# Reading a minibinder interface on a STAS/SEC14 domain-containing protein

A histidine near the start of a helix stands out at this site, with a ring that can both form hydrogen bonds and lie against other side chains. It belongs to the target, a STAS/SEC14 domain-containing protein from Alphaproteobacteria.

Target sequence: MVAKVKFDPSMGAVVTCSELAVTRDSMRETIRLITSELAANDCRRLFVDMSSAQIQVSTHEMTFVLDQLLNATHGDLRLALVINAAGKPQGEYASDYLSAEAVEVEIFTCPDQARLWIVAA

Starting minibinder, 85 residues: MTVEELLAQVGLSERIKRAILEAWRYAEKMTGSEDSAKRRLVARRFRFQQDFLIRMGKEELGEEGEEFAEKMRELVDEQEAKLRQ

Co-folded model of the target and the binder:
């Protein structure tokens, strides 16, 4: 299932929410929608809520998807990533990978804390 | 020793083993690419992926983790070198 992607003016951020299974193909399409929405709104803030998702993407597959995001944004990104316990390895991988490319990224288990963080800068 | 042989000797979860092998098979496949810029990119990705997975495996294995990590690093070094030839 491709996540819903929209710009939220109250946060000044592109917001996504994924439910159910997140696969390689659905994540690639979601990233395409994200990068389009970021560009359309001249926005660098991204809020990704995967707390209700089952991430079915390996770290190998994730790497290609994250490169897609990096190439489209040129690393100019502030990302709040909300995950559940089952998604923690993939979330940590994504955070480590993006941080190594100088992306501002933080992991949360609480959406409200992520929201506070994304708007604070 | 191959990465498959090393992984057969350790009590890692199948999730970590599959992740290690998936990236490994891709790296082996890409060693044959004639595009050197692509091979360098694949080598950088491979090193990053394996370093992360080795850290996860080291944590999971406890006391055996350091020996596992050392053996894996040697294999990763060798495969990365093939990619960068």
């Amino acid at each position: 299932m491709v996540a819903k992607v929209k710009f939220d003016p109250s946060m000044g951020a592109v917001v996504t929410c994924s439910e159910l299974a997140v696969t390689r193909d659905s994540m690639r399409e979601t990233i395409r929608l994200i990068t389009s929405e970021l560009a359309a709104n001249d926005c660098r803030r991204l809020f990704v809520d995967m707390s209700s998702a089952q991430i079915q993407v390996s770290t190998h597959e994730m790497t290609f998807v994250l490169d897609q995001l990096l190439n489209a944004t040129h690393g100019d990104l502030r990302l709040a990533l909300v995950i559940n316990a089952a998604g923690k390895p993939q979330g940590e991988y994504a955070s480590d990978y993006l941080s190594a490319e100088a992306v501002e990224v933080e992991i949360f288990t609480c959406p409200d804390q992520a929201r506070l963080w994304i708007v604070a800068a | 020793m191959t990465v498959e042989e090393l992984l057969a000797q350790v009590g890692l979860s199948e999730r970590i083993k599959r992740a290690i092998l998936e990236a490994w098979r891709y790296a082996e496949k890409m060693t044959g690419s004639e595009d050197s810029a692509k091979r360098r990119l694949v080598a950088r990705r491979f090193r990053f992926q394996q370093d992360f997975l080795i850290r996860m495996g080291k944590e999971e294995l406890g006391e055996e983790g350091e020996e596992f990590a050392e053996k894996m690093r040697e294999l990763v070094d060798e495969q990365e070198a093939k990619l960068r030839q």

That histidine, H60, lies in a target stretch from S58 to D67, and a helical stretch from P89 to E101 completes the site. The binder faces them with helices 2 and 3. All structures and outcomes here express how a computer model sees the interface, and none comes from an experiment.

Every substitution is in the binder. Each design is compared with the parent sequence, meaning the best so far, and its substitutions carry forward only if it ranks higher.

## F48H

Q: Binder F48, on helix 3, nestles among target Y93, D96, Y97 and A100. Can histidine take its place?

A: Predicted affinity is far lower, and no reliable binding arrangement emerges. The smaller, more polar ring is probably a poor match for a patch built largely from tyrosine rings and alanine.

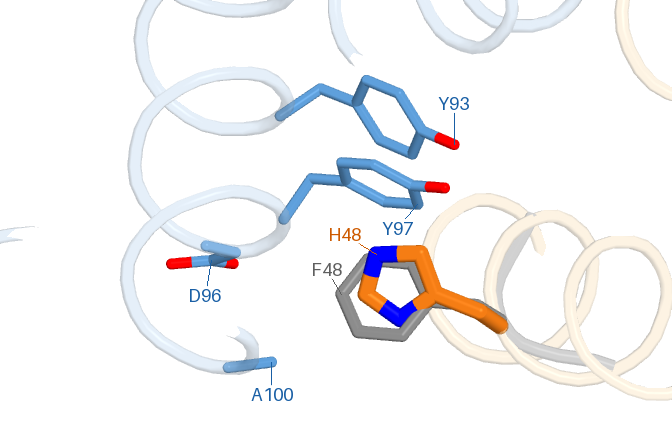
F48H laid onto the parent's pose, with the old side chain gray, the new one orange, and target Y93, D96, Y97 and A100 blue. These views use one predicted model apiece and draw its polar contacts as dashes; the text follows the consensus of the predictions, so the two can differ.

## E22L

Q: E22, on binder helix 2, hydrogen-bonds to target S58 and rests against H60, close to the like-charged E61. What does leucine do here?

A: The substitution is predicted to be damaging, and the binder's placement becomes uncertain. Leucine removes the charge but cannot hydrogen-bond to S58, a loss that may outweigh any relief from repulsion.

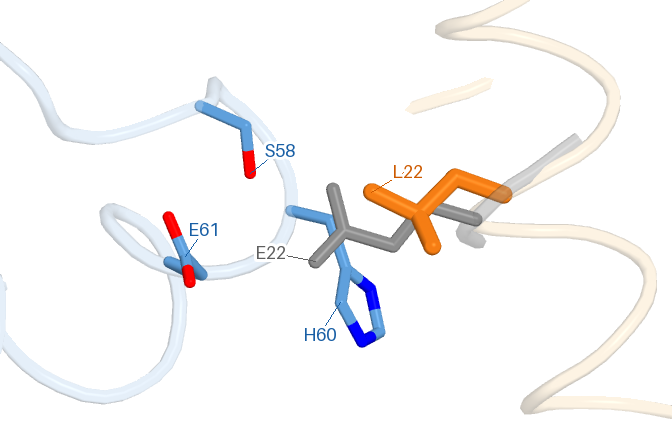
E22L beside target S58, H60 and E61.

## R15Q and Q49S

Q: R15 on helix 2 grazes target A86 and P89, while Q49 on helix 3 hydrogen-bonds to target H60 and T63. How does a design with glutamine at 15 and serine at 49 fare?

A: The pair is predicted to be tolerated, with no clear gain, so the parent sequence stays. Q15 has no lasting contact, and S49 lies against target Y93 without the former hydrogen bonds. Those bonds may add little when glutamine makes them.

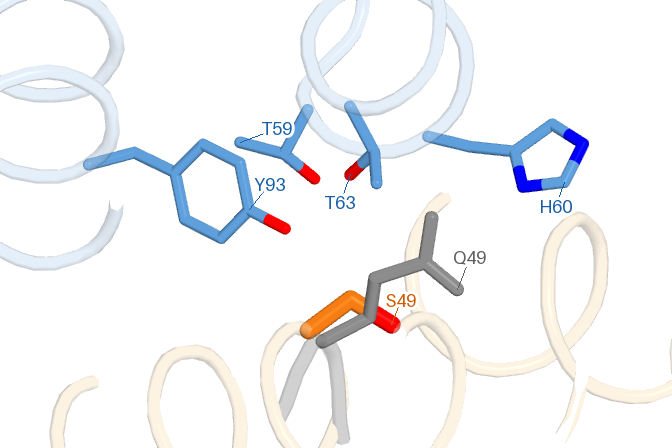
Q49S with target T59, H60, T63 and Y93.

## R44K and M56Q

Q: On helix 3, R44 has no consistent partner and M56 leans on target P89. What follows when they become lysine and glutamine?

A: Predicted affinity is higher, and both substitutions enter the parent sequence. K44 forms a salt bridge with target E101, while Q56 only brushes P89. The new charge pair is a plausible reason, though this design does not separate the two changes.

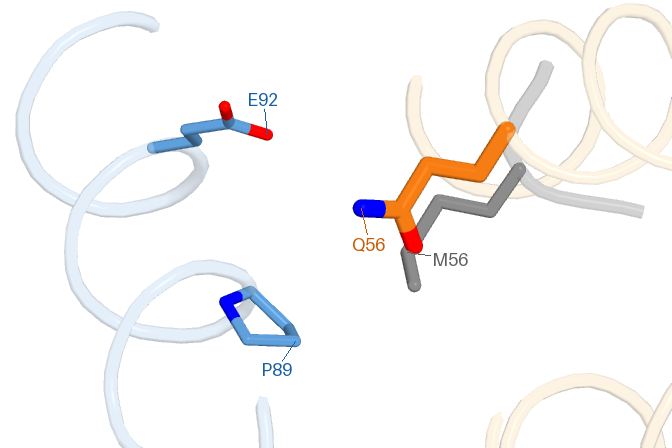
M56Q near target P89 and E92.

## A23P

Q: A23, on helix 2, makes glancing contact with target H60. What is the effect of proline?

A: Predicted affinity is about the same, and alanine is retained. P23 sits more fully against H60. Proline tends to strain helices, so that cost may cancel the benefit of closer packing.

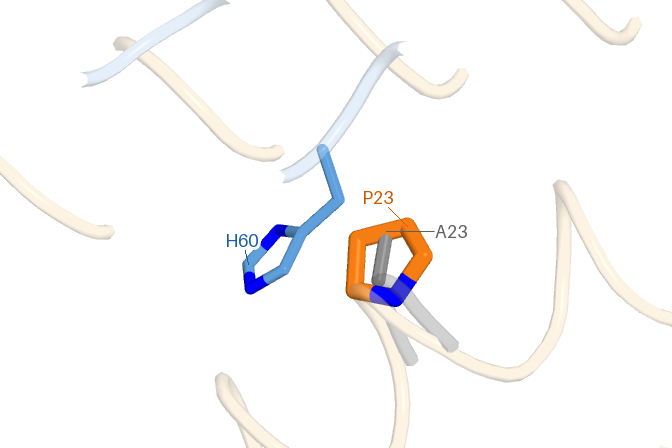
A23P next to target H60.

## Y26S and F48R

Q: Y26 on helix 2 covers target H60 and F64, and F48 meets target Y93, D96, Y97 and A100. What happens with serine at 26 and arginine at 48?

A: Together they are predicted to be severely damaging. The model cannot place the binder with confidence. Removing an aromatic ring from each helix probably strips away much of the packing, although neither substitution can be blamed individually.

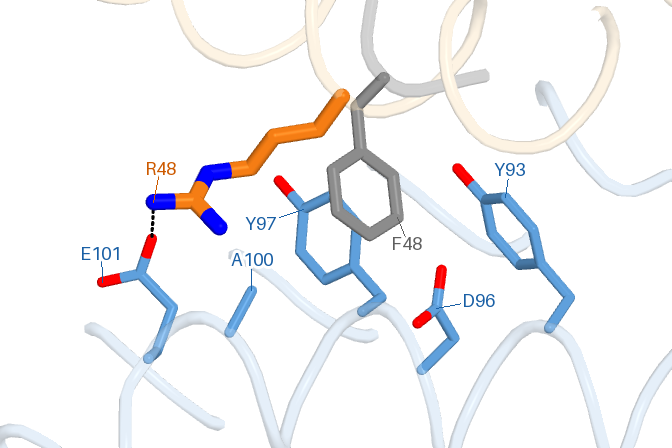
F48R among target Y93, D96, Y97, A100 and E101.

## R15E, K44R and Q49E

Q: In the current parent sequence, R15 lies against target P89, K44 pairs with target E101, and Q49 hydrogen-bonds to target H60 while touching Y93. How do glutamates at 15 and 49, with arginine back at 44, compare?

A: This design has higher predicted affinity and becomes the parent sequence. E49 hydrogen-bonds to target H60 and T63 and also rests on T63. E15 only skims target Q90, as R44 does E101. A carboxylate is a strong hydrogen-bond acceptor, which could explain the gain, but all three changes arrive together.

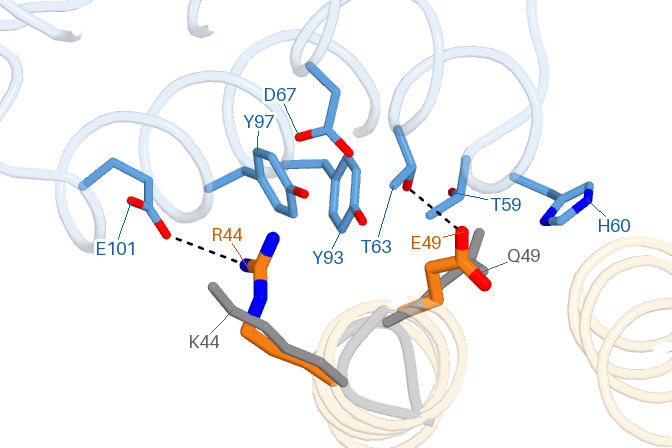
Q49E and K44R with target T59, H60, T63, D67, Y93, Y97 and E101.

## R44F

Q: Binder R44 now makes only faint contact with target E101. How does phenylalanine fare there?

A: Predicted affinity is much lower, with no dependable model of the complex. Losing so faint a contact hardly explains the size of the drop. A rigid, nonpolar ring may fit badly near acidic E101, where a positive charge could help even at a distance.

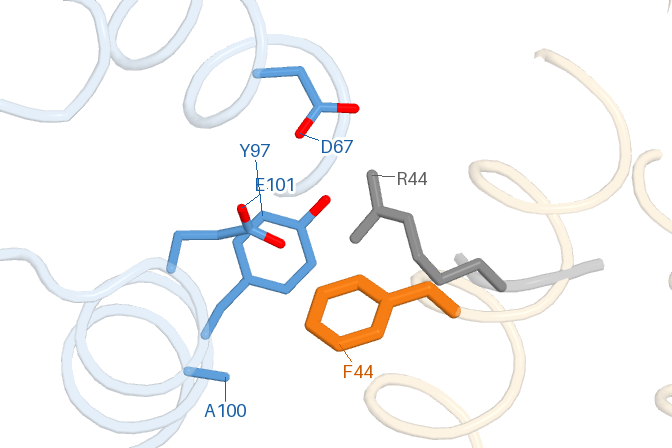
R44F near target D67, Y97, A100 and E101.

## S36A and E49I

Q: S36 on helix 3 has no regular contact with the target, whereas E49 hydrogen-bonds to target H60 and T63. What comes of alanine at 36 and isoleucine at 49?

A: The combination is predicted to be damaging. A36 likewise finds no partner. I49 rests against target T59 and T63 without hydrogen bonds, and binder A23 loses its packing against H60. The missing polar contacts are a likely cause, though S36A may contribute.

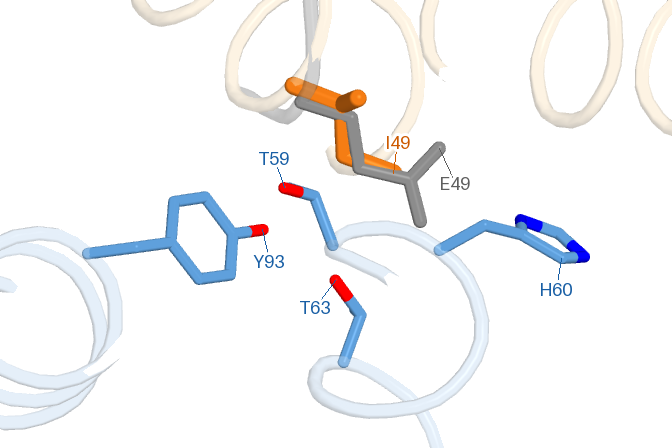
E49I beside target T59, H60, T63 and Y93.

## R45M

Q: R45, on helix 3, lies along target T63 and forms a salt bridge with D67. Can methionine stand in?

A: The design has lower predicted affinity. The binder adopts a different pose, with M45 against target T59, P89, Q90 and Y93. Methionine cannot pair with D67, so the shift suggests that the salt bridge helps set the binder's orientation.

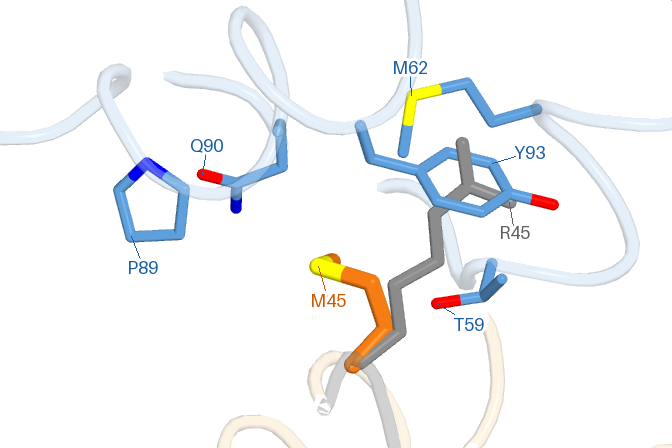
R45M, with the old binder laid onto the new pose, near target T59, M62, P89, Q90 and Y93.

## R45H and L53Y

Q: R45 engages target T63 and D67, and L53, further along helix 3, just reaches target T59. What if they become histidine and tyrosine?

A: Predicted affinity falls sharply, and no convincing pose remains. Histidine is short and mostly neutral, so it probably cannot maintain the salt bridge. The bulkier tyrosine may also crowd T59, but the two effects cannot be told apart.

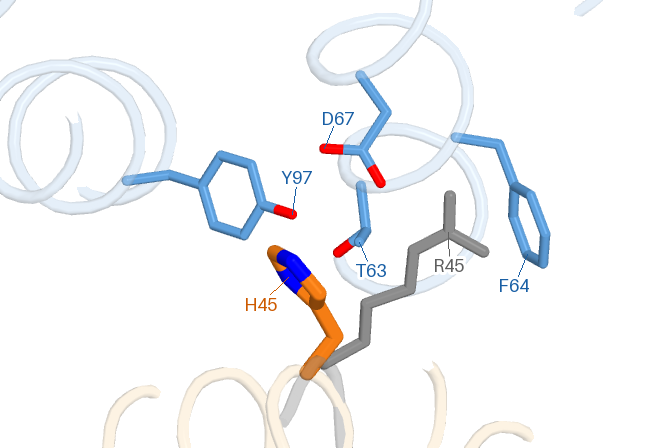
R45H laid onto the parent's pose, with target T63, F64, D67 and Y97.

## E22N

Q: Binder E22 still hydrogen-bonds to target S58 and touches H60, near E61. How does the neutral, polar asparagine compare?

A: It is predicted to be strongly damaging, and the binding geometry is left unresolved. Polarity alone seems insufficient here, perhaps because asparagine is too short to reach S58 while lying against H60.

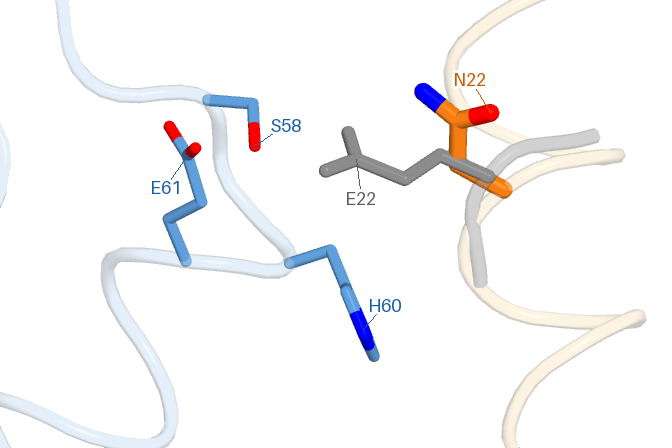
E22N with target S58, H60 and E61.

## A19D

Q: A19, about a turn from E22 on helix 2, makes no persistent target contact. What does aspartate do there?

A: The substitution is predicted to be advantageous and joins the parent sequence. D19 settles against target S58. Elsewhere, binder L53 gains packing against target T59, while binder F52 loses it against target E92. A small polar side chain probably suits the hydroxyl-bearing S58 and T59, which alanine does not engage.

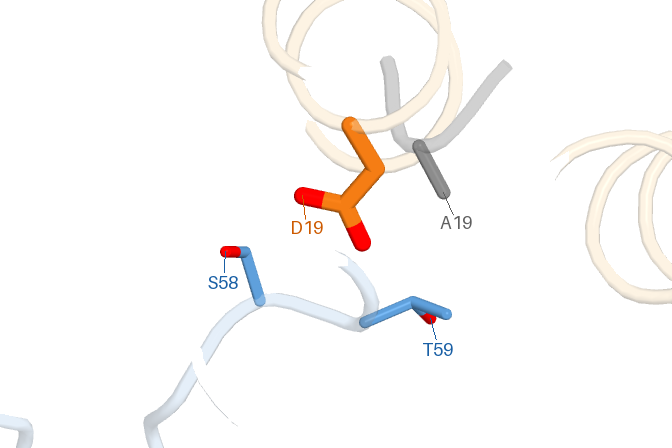
A19D beside target S58 and T59.

## D19Q, Y26H and R55N

Q: D19 touches target S58, Y26 spans target H60 and F64, and R55 on helix 3 lightly contacts target D96. How do glutamine, histidine and asparagine fare in their respective places?

A: Predicted affinity is far lower. Q19 keeps the S58 contact and adds hydrogen bonds to target T59, including its backbone. However, H26 no longer reaches F64, N55 has no stable partner, and binder A23 and L53 lose their packing. These losses seem to outweigh the added bonds, with each substitution's share unknown.

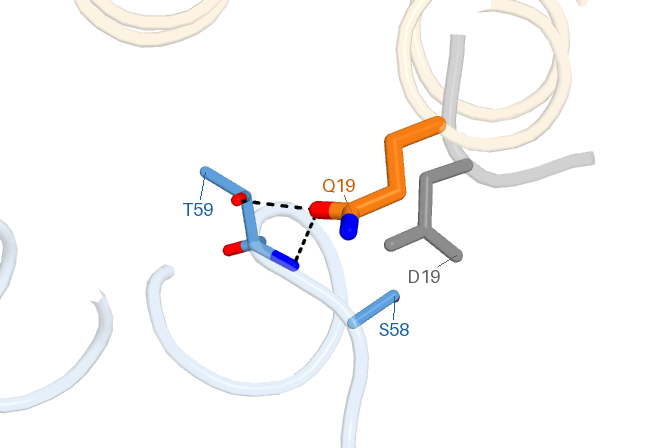
D19Q beside target S58 and T59.

## E49Q

Q: Binder E49 fits against target T59, H60 and T63, hydrogen-bonding to the latter two. What happens when it reverts to glutamine?

A: The reversion is predicted to be highly damaging. Q49 keeps the T59 contact and the bond to T63 but loses H60, as does binder A23, while binder F52 regains target E92. Since the two side chains are nearly the same size, the carboxylate's interaction with H60 probably makes the difference.

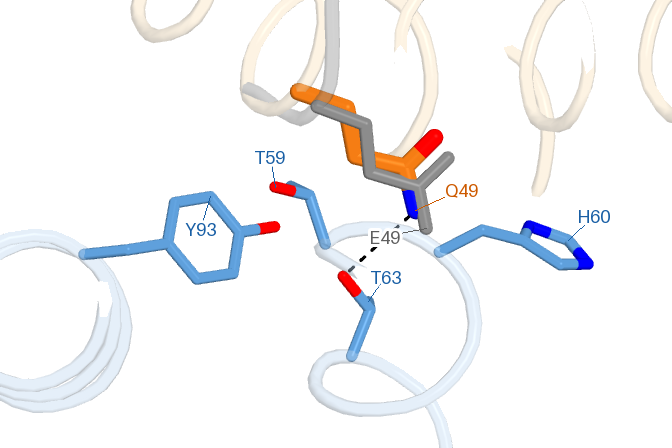
E49Q among target T59, H60, T63 and Y93.

## E22H, F52I and L53T

Q: E22 contacts target S58 and H60. On helix 3, F52 sits against target T59, P89 and Y93, and L53 against T59. What results from histidine at 22, isoleucine at 52 and threonine at 53?

A: The design has much lower predicted affinity and no well-defined placement on the target. Isoleucine and threonine are smaller than the residues they replace and branch near the backbone, which may weaken both the packing and the helix. E22H may add to the loss.

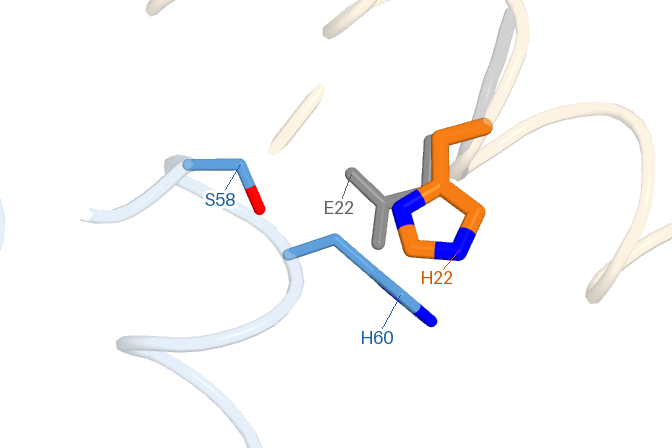
E22H laid onto the parent's pose, with target S58 and H60.

## E22H

Q: What if histidine replaces E22, the partner of target S58 and H60, with nothing else altered?

A: Predicted affinity is lower, though less so than with all three substitutions, which suggests a further cost at 52, 53 or both. H22 keeps the hydrogen bond to S58 and lies against target H60 and E61, so the contacts do not explain the decline.

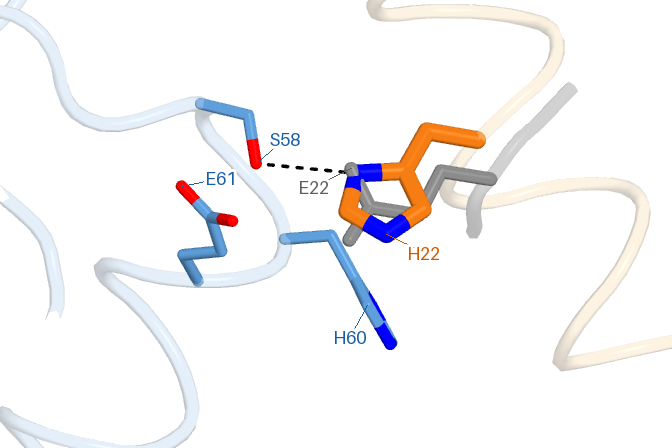
E22H with target S58, H60 and E61.

## L53N

Q: Binder L53 rests on target T59. How does asparagine, similar in size but polar, compare?

A: This substitution is predicted to be damaging. N53 hydrogen-bonds to T59, and binder F52 picks up target E92. Nonpolar contact with threonine may be worth more here than a hydrogen bond that must compete with water.

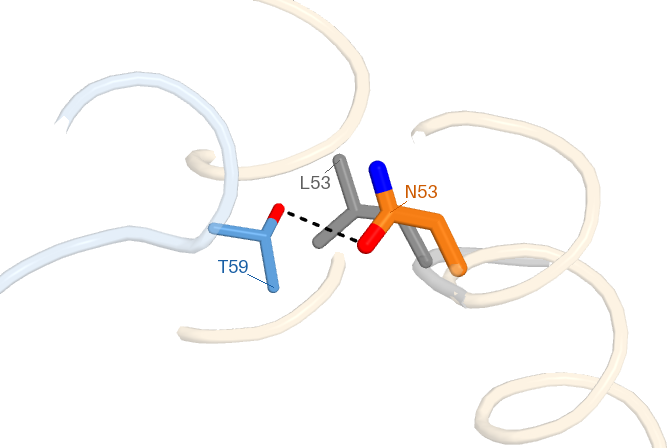
L53N next to target T59.

## R44K

Q: In the present parent sequence, R44 forms a salt bridge with target E101. What does lysine do as the only change?

A: Predicted affinity is higher, and the substitution is kept. K44 preserves the salt bridge, and binder F52 gains packing against target E92. Lysine's slimmer tip may let helix 3 sit more comfortably, since the charge pairing alone does not distinguish the two.

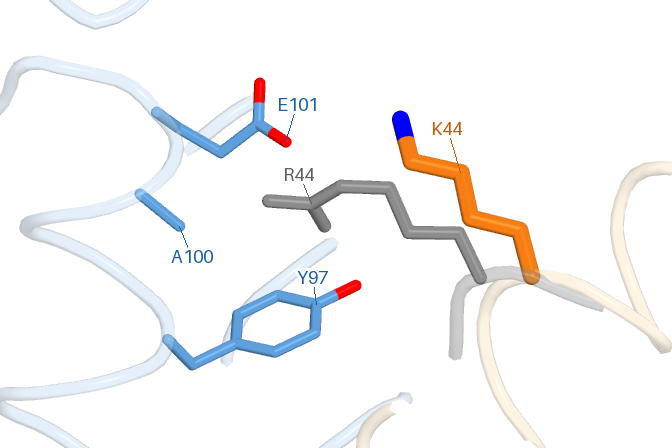
R44K near target Y97, A100 and E101.

## The resulting design

The R44K design is the best overall, with far higher predicted affinity than the start. It carries R15E, A19D, R44K, Q49E and M56Q.

Final sequence: MTVEELLAQVGLSEEIKRDILEAWRYAEKMTGSEDSAKRRLVAKRFRFEQDFLIRQGKEELGEEGEEFAEKMRELVDEQEAKLRQ

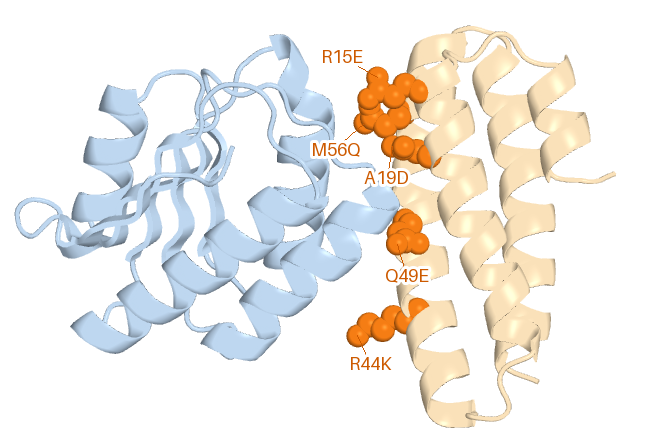
The whole final complex, with the target pale blue, the binder pale orange and the side chains that differ from the start as orange spheres.

## What this target wants from a binder

Around target S58 to T63, the predictions favor acidic hydrogen-bond acceptors. Binder E49 bonds to H60 and T63, and binder E22 bonds to S58, outranking leucine, asparagine and histidine despite nearby target E61. In the final complex, binder D19 touches S58 and bonds to T59, including its backbone.

They also favor large aromatic or nonpolar side chains for packing: binder F48 against target Y93, Y97 and A100, and binder L53 against target T59. Binder Y26 covers target H60 and F64, and binder F52 meets target P89, E92 and Y93, though these two are replaced only alongside other residues.

The target's D67, E101 and D96 pair with positive side chains, namely binder R45, K44 and R55, with lysine preferred to arginine at 44. The separate value of R55, like that of R15E and M56Q, is untested.

The predictions argue against putting polar residues in place of F48 or L53, removing the positive charge at 44 or 45, and neutralizing the glutamate at 22 or 49. They also disfavor gaining a hydrogen bond at the expense of established packing.